# Mutating a minibinder against a bacterial DUF3768 domain-containing protein

Target, the DUF3768 domain-containing protein: MPDANTAKIAALNDRARQRLDHCRWILTQGVLSCDPLTVAELLIAVEDFDGFTPDNDPYAEHDCGVIKLSGNTFFWKFDYYDLDLQMHSPDPSDPAVTARVLTIMLADEY

Starting binder: VAREWTERDDAILDWLERRLDQVIELVRSGRISPEALADELEDIVSALEGFDPGEPIPIPEPETPEEAERAARAIFAALIERVAARRRRQ

Folding the sequences together gives this model.
């Protein structure tokens, strides 16, 4: 069962993914090589993602997901860094000390 | 096929307009720096400029929040026009 800290992390991840709060988005070269319509639909699908299940999100952090689109399988994932992007965040539940990075990639790039 | 493209293009145009509003709010509230905004603009241009053939869309390097807001408006206007131009050819 997720604790209050995990629920706070999930909420921060949801807001960043929904572009309500800023985070760094990284699209891999494999994603950028897809046709522009596929990339546009992928960005929309990541923003709207609601496919969390106990199997694919066992810690309820809402920190990664899989999207099948246009015959491809894509993966998105958060990583938490300190504000200088040098080390792991000292506290991912605290946006004042955390830089969130959301990477979107082809599943075979993970 | 042409009807299918129009519906998808409309969804993308709506997303672009909504995203611009979100970006402006982030800039005005100080939640995104001008440098971070330039990085985000570079990514979205890289992803979407190919909707219509044309010259690469130049990416500004804003240094102030006012410059960042202008950059966002210019970039999104250029991307919206690329999608709209594609629709007009269908």
């Amino acid at each position: 069962m997720p604790d209050a800290n995990t629920a706070k992390i999930a909420a921060l991840n949801d807001r960043a993914r929904q572009r309500l709060d800023h985070c760094r988005w990284i699209l891999t070269q494999g994603v950028l090589s897809c046709d522009p319509l596929t990339v546009a639909e992928l960005l929309i699908a990541v923003e709207d993602f609601d496919g969390f299940t106990p199997d694919n999100d066992p810690y309820a952090e809402h920190d990664c997901g899989v999207i099948k689109l246009s015959g491809n399988t894509f993966f998105w994932k958060f990583d938490y860094y300190d504000l200088d992007l040098q080390m792991h965040s000292p506290d991912p539940s605290d946006p004042a000390v955390t830089a969130r990075v959301l990477t979107i990639m082809l599943a075979d790039e993970y | 096929v042409a009807r299918e493209w129009t519906e998808r293009d409309d969804a993308i145009l709506d997303w672009l307009e909504r995203r611009l509003d979100q970006v402006i709010e982030l800039v005005r509230s100080g939640r995104i720096s001008p440098e971070a905004l330039a990085d985000e603009l570079e990514d979205i241009v890289s992803a979407l400029e190919g909707f219509d053939p044309g010259e690469p869309i130049p990416i500004p390097e804003p240094e102030t929040p006012e410059e960042a807001e202008r950059a966002a408006r210019a970039i999104f206007a250029a991307l919206i026009e690329r999608v709209a131009a594609r629709r007009r050819r269908q």

All structures and effects on binding were computed by a predictive model, not measured.

## Q22F and I32T

Q22F with I32T was predicted to destabilize the complex severely. Binder Q22 had rested against target R19, and binder I32 against target H22. The mutant could not be placed reliably, leaving the damage unassigned between the mutations.

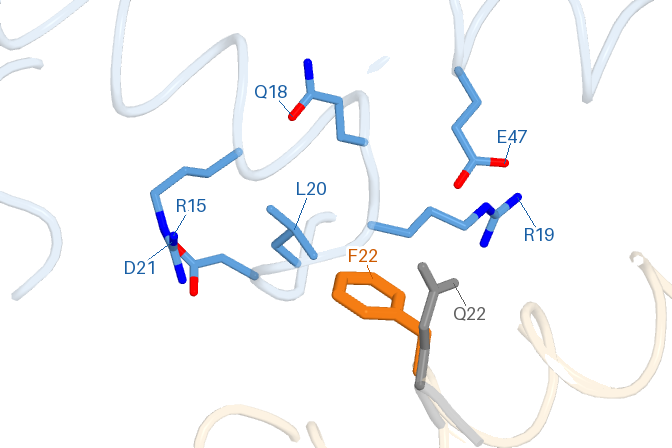
Q22F overlaid on the earlier pose near target Q18, R19 and L20, with the old side chain gray, the new orange and target residues blue. Throughout, dashed lines are the polar contacts of just the one model drawn; the text follows the consensus of the predictions, so the two can differ.

## R8M, E40V and A47V

Combining R8M, E40V and A47V was predicted to be highly damaging, and no dependable binding mode emerged. Binder R8 had touched target L37 and formed a salt bridge with target E41, which methionine cannot make. That loss was only one candidate, since binder A47 had contacted target V39, and binder E40 had grazed target R19 and H22.

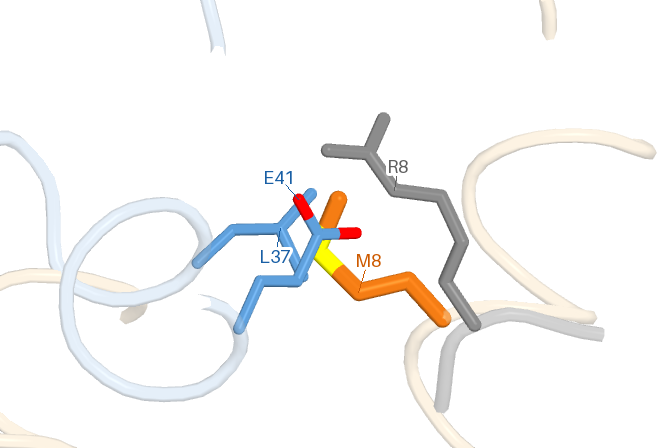
R8M overlaid on the earlier pose beside target L37 and E41.

## I44Y

On its own, I44Y was predicted to destabilize the complex greatly. Binder I44 had made no lasting target contact, so no lost interaction explained why the mutant's placement became uncertain.

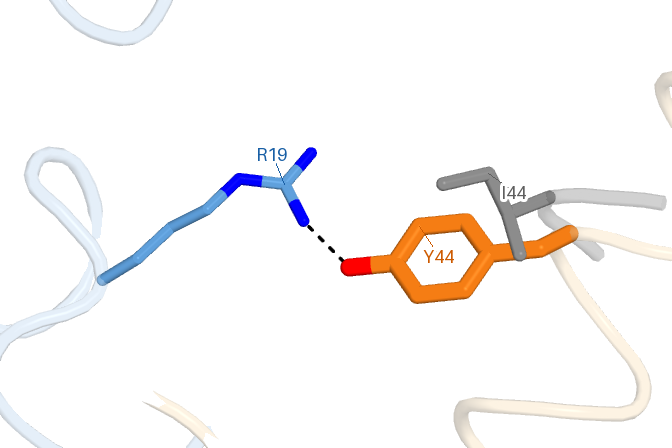
Binder I44Y near target R19.

## A11R, D39E and F51L

The mutant carrying A11R, D39E and F51L was predicted to stabilize the complex and became the incumbent. Where binder A11 had only brushed target I44, arginine formed a salt bridge with target E41. D39E gave up a salt bridge to target R24, while F51L kept target P36 and L37 but released A40. Binder Q22 also gained a hydrogen bond to the target's Q18 backbone. The new charge pair plausibly helped, though no mutation was isolated.

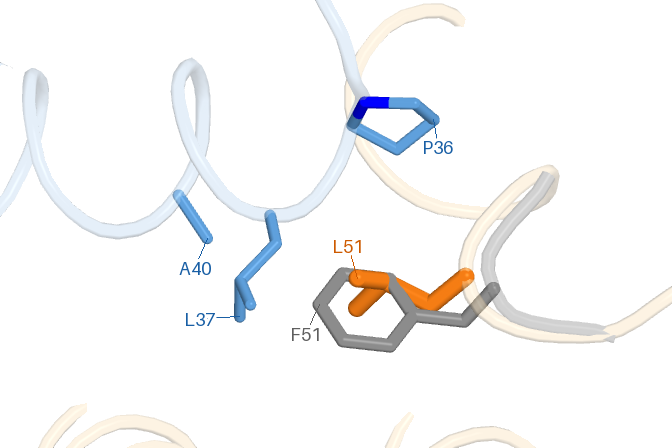
F51L beside target P36, L37 and A40.

## E39Q and L51M

E39Q and L51M were predicted to be tolerated, without a gain, and were not kept. Binder Q39 lay more closely against target R24, and binder M51 covered target P36 and L37 as leucine had. This nonpolar patch apparently accepted either side chain.

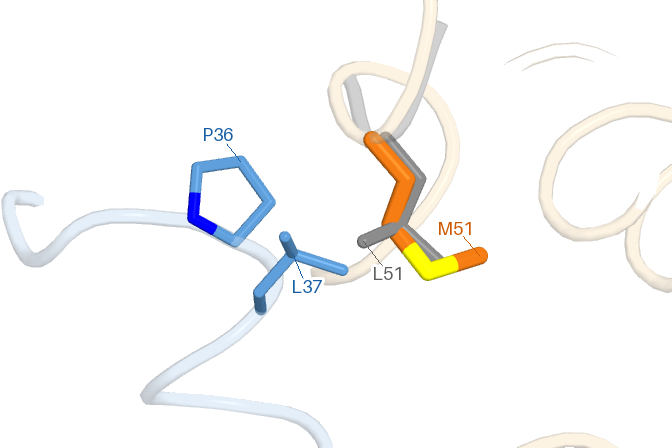
L51M beside target P36 and L37.

## W5F, R19D and S46I

Severe destabilization was predicted for W5F, R19D and S46I together. Binder W5 had contacted target L37, binder S46 had skimmed target L32, and binder R19 had lain against the target's own R19. Aspartate might have relieved that meeting of positive charges, but no reliable structure remained to reveal any mutation's role.

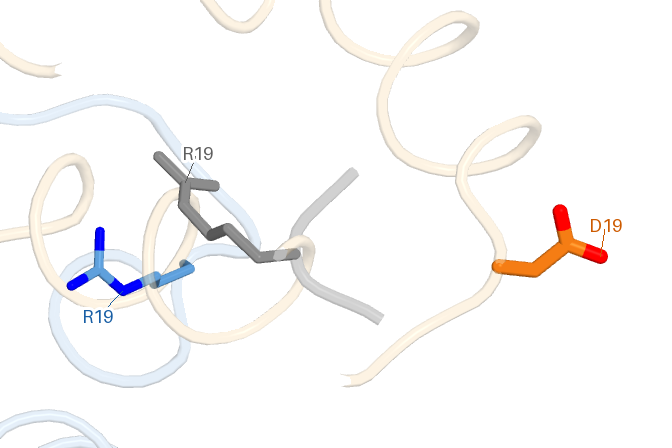
Binder R19D overlaid on the earlier pose beside target R19.

## V27L

V27L was predicted to be neutral, so the incumbent stood. Neither side chain at this first-helix position engaged the target consistently. Contacts from binder Q22 to the target's Q18 backbone and from binder L26 to target D21 disappeared at no evident cost.

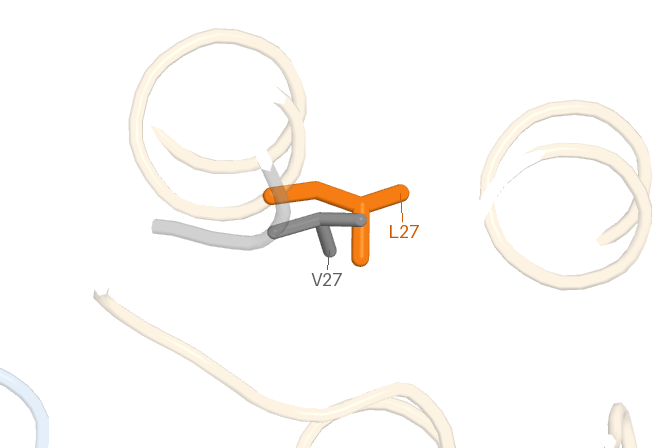
V27L, with no target residue near enough to draw.

## E55R

The loop mutation E55R was predicted to stabilize the complex substantially and was carried forward. Neither residue held a target contact, but elsewhere binder R8 gained a salt bridge to target D35 and a hydrogen bond to target T38. Binder R18 paired with target E47, while binder L26 left target H22. The charge reversal may have acted indirectly, perhaps by suiting the acidic residues on this target face.

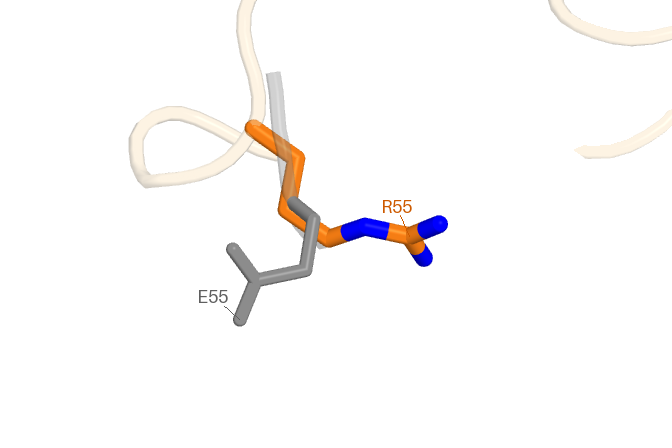
E55R, with no target residue in drawing range.

## R8M, R11H and I32E

Together, R8M, R11H and I32E were predicted to be very damaging, leaving no trustworthy arrangement of the chains. The mutant removed both binder arginines paired with target E41, along with the isoleucine against target H22. Lost charge pairing was a likely but unisolated cause.

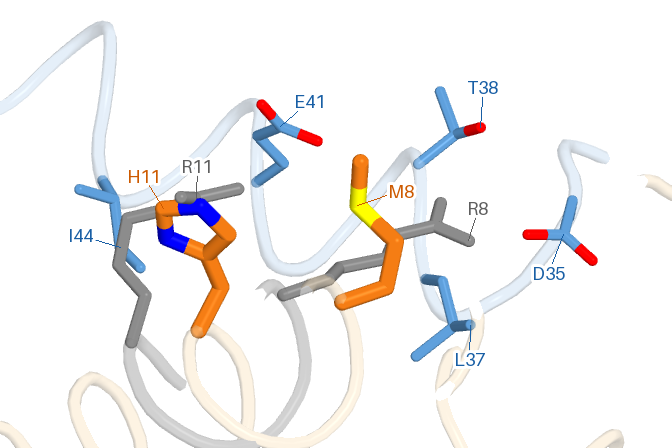
R8M and R11H near target D35, L37, T38 and E41.

## V27L and I44Y

Pairing V27L with I44Y was predicted to be advantageous, and both entered the incumbent. Binder L27 stayed off the interface, and binder Y44 only grazed target R19 and E47. Binder A36 gained contact with target H22 as binder I32 lost it, binder E40 traded a hydrogen bond to that histidine for packing against target R19, and binder E39 left target R24. These shifts did not clearly explain the gain. Because I44Y alone had been highly damaging in the starting design, its effect apparently depended on L27 or the mutations accumulated since.

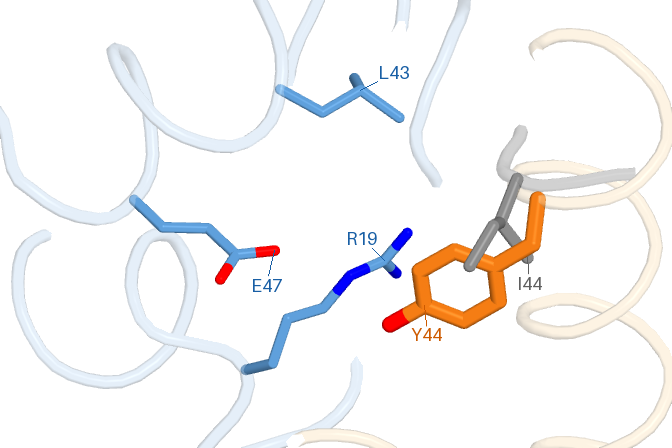
Binder I44Y near target R19, L43 and E47.

## L48V

L48V was predicted to destabilize the complex sharply. From the binder's second helix, leucine had packed against target P36 and A40, whereas valine scarcely reached A40. Binder W15 also lost target A40, and a new hydrogen bond from binder Y44 to target R19 did not compensate. The shorter, beta-branched side chain probably left this hydrophobic patch underfilled.

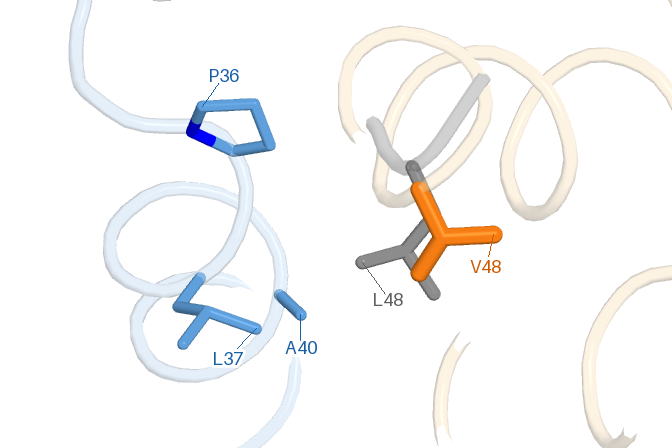
L48V beside target P36, L37 and A40.

## L20Q, V23A and P62V

Stabilization was predicted for L20Q, V23A and P62V, and this mutant became the incumbent. None of these binder positions held a target contact before or after. Binder R19, however, moved off target R19 and formed a salt bridge with target E47. Exchanging a like-charged neighbour for an oppositely charged one could explain the benefit, though which mutation prompted it was unresolved.

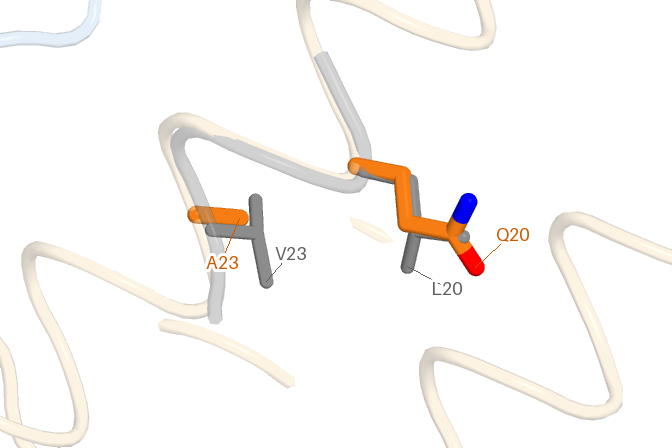
Binder L20Q and V23A, with no target residue close enough to show.

## R8A and L48E

R8A with L48E was predicted to be severely damaging, and the binder had no credible placement. Alanine could not reproduce binder R8's polar bonds to target D35, T38 and E41, while glutamate put a charge where binder L48 had met nonpolar target P36 and A40. Either might have sufficed.

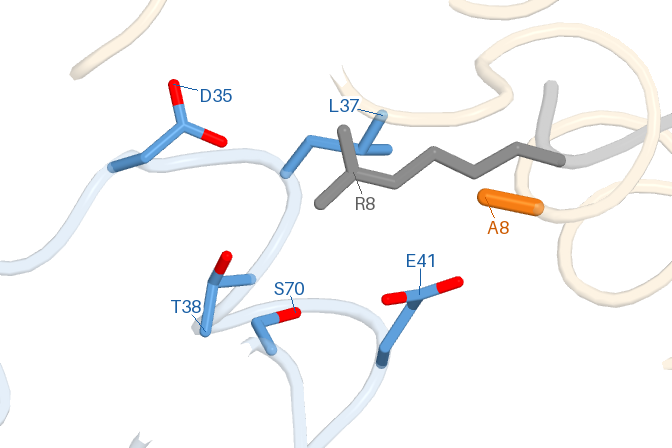
R8A near target D35, L37, T38 and E41.

## R19K

Essentially no change in stability was predicted for R19K, which was not adopted. The binder's lysine preserved the salt bridge with target E47 and added a hydrogen bond to the target's Q18 backbone. Either positive side chain seemed adequate.

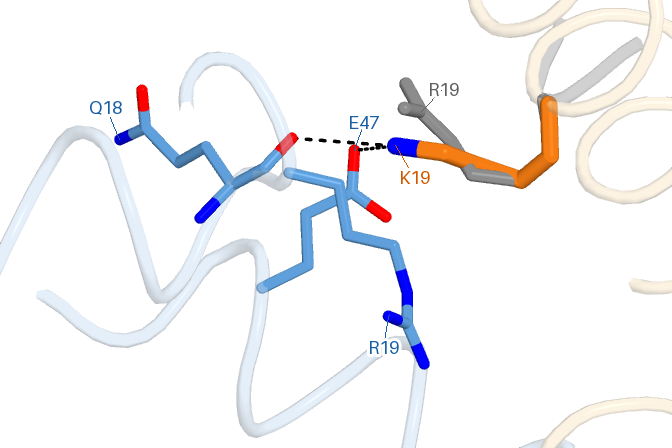
Binder R19K near target Q18, R19 and E47.

## R8H, A36L and S46Y

The R8H, A36L and S46Y mutant was predicted to destabilize the complex strongly. Binder H8 hydrogen-bonded to target E41 but lacked arginine's salt bridges and its contacts with target L37 and T38. Binder L36 still met target H22, and binder Y46 still only skimmed target L32, making the shorter, mostly neutral histidine the likeliest cause.

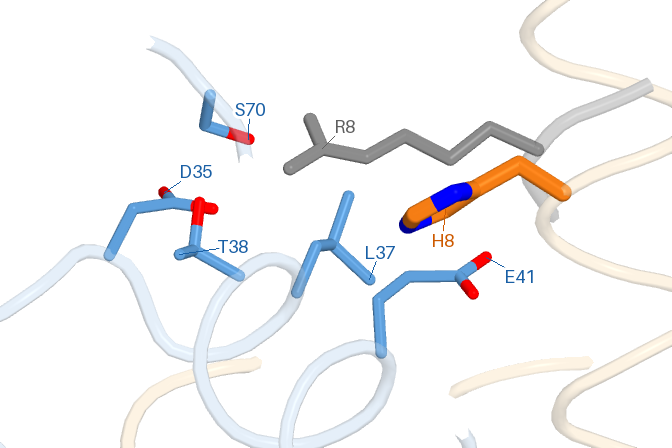
R8H near target D35, L37, T38 and E41.

## W15E, D43T and Y44A

Heavy damage was predicted from W15E, D43T and Y44A. Binder W15 had covered target A40, L43 and I44 while hydrogen-bonding to target E47. Glutamate retained only target I44 and brought negative charge near E47, which also lost its salt bridge with binder R19. D43T removed a salt bridge to target R19, and Y44A removed glancing contacts. Poorer packing and charge matching probably both contributed.

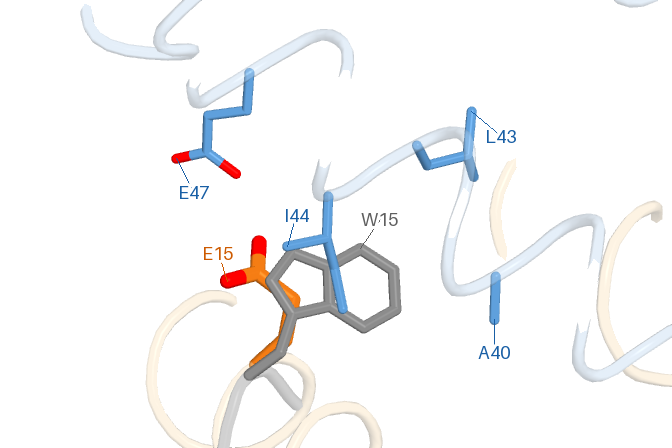
W15E beside target A40, L43, I44 and E47.

## S46Y and L51V

S46Y plus L51V was predicted to destabilize the complex. Binder V51 held target P36 but lost L37, and binder A47 slipped off target V39. With binder position 46 still marginal against target L32, valine's short reach offered the simpler explanation, although tyrosine could not be excluded.

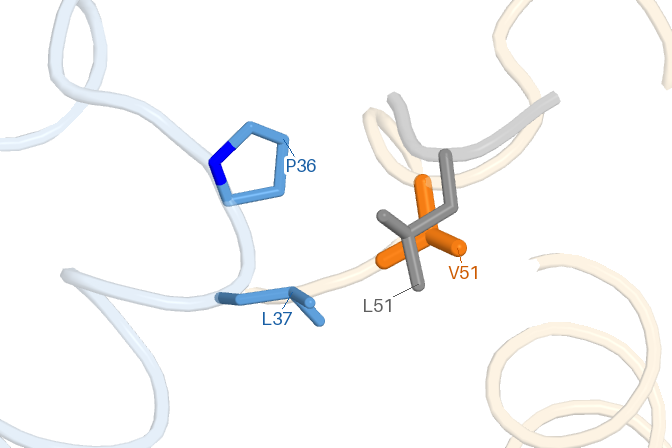
L51V beside target P36 and L37.

## G50S

G50S was predicted to be tolerated but offered no advantage, leaving the incumbent unchanged. The binder's serine, like its glycine, merely brushed target P36, consistent with a peripheral position.

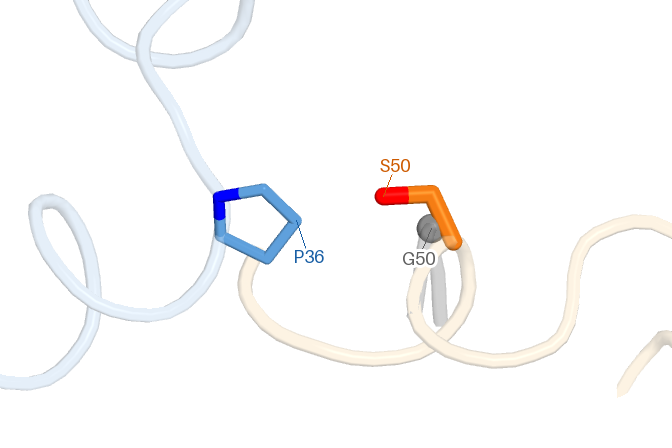
G50S near target P36.

## I12F, D43K and R86A

I12F, D43K and R86A were jointly predicted to be highly damaging. Binder F12 added target I44 to its contacts, but R86A removed packing against target L37. D43K broke the salt bridge with target R19 and, while reaching target W25, placed positive charge near target R24. Binder R8 also lost target D35, L37 and T38. These disruptions presumably outweighed the added packing.

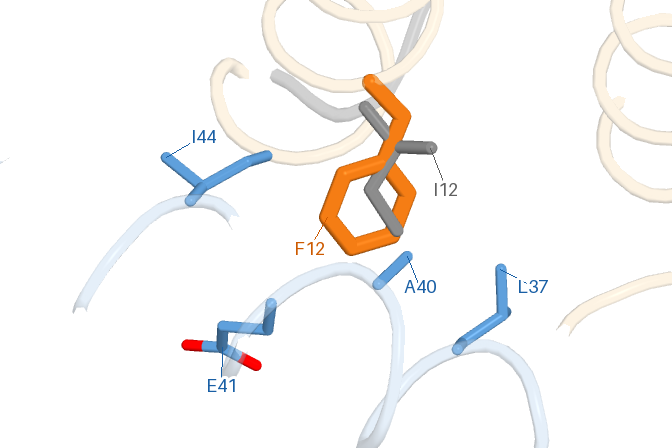
I12F beside target L37, A40, E41 and I44.

## The final design

The best design carried A11R, L20Q, V23A, V27L, D39E, I44Y, F51L, E55R and P62V. Its interface was modelled with confidence, and its complex was predicted to be far more stable than the starting one.

Final binder: VAREWTERDDRILDWLERRQDQAIELLRSGRISPEALAEELEDYVSALEGLDPGRPIPIPEVETPEEAERAARAIFAALIERVAARRRRQ

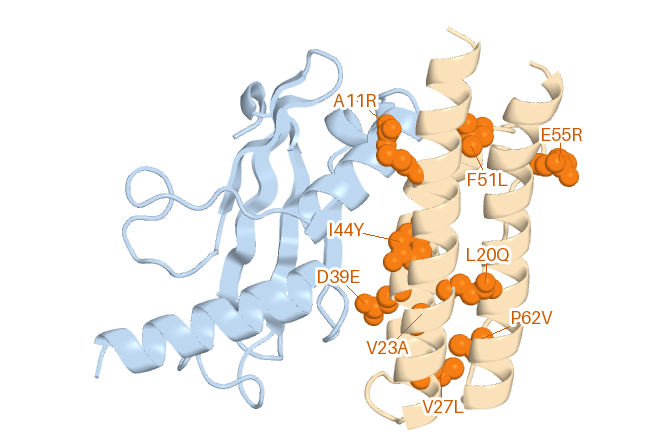
The final complex, with the target pale blue, the binder pale orange and side chains differing from the start as orange spheres.

## What the predictions favored

The predictions favored hydrophobic coverage of the target helix running from P36 to E47. On the binder's first helix, I12 covered target L37 and A40, while W15 supplied a broad ring over target A40, L43 and I44 and a hydrogen bond to E47. On its second helix, A47 met target V39, position 48 favored leucine against target P36 and A40, and position 51 accepted leucine or methionine against target P36 and L37.

Complementary charges surrounded this patch: binder R8 against target D35 and E41, binder R11 against target E41, arginine or lysine at binder 19 against target E47, and binder D43 against target R19. Support for most of these came from combined mutations. Positions outside the interface also mattered, most clearly binder R55.

The predictions argued against shortening binder L48 and, less conclusively, against valine at binder 51, replacing binder R8, acidic residues at binder 15 or 48, and positive charge at binder 43.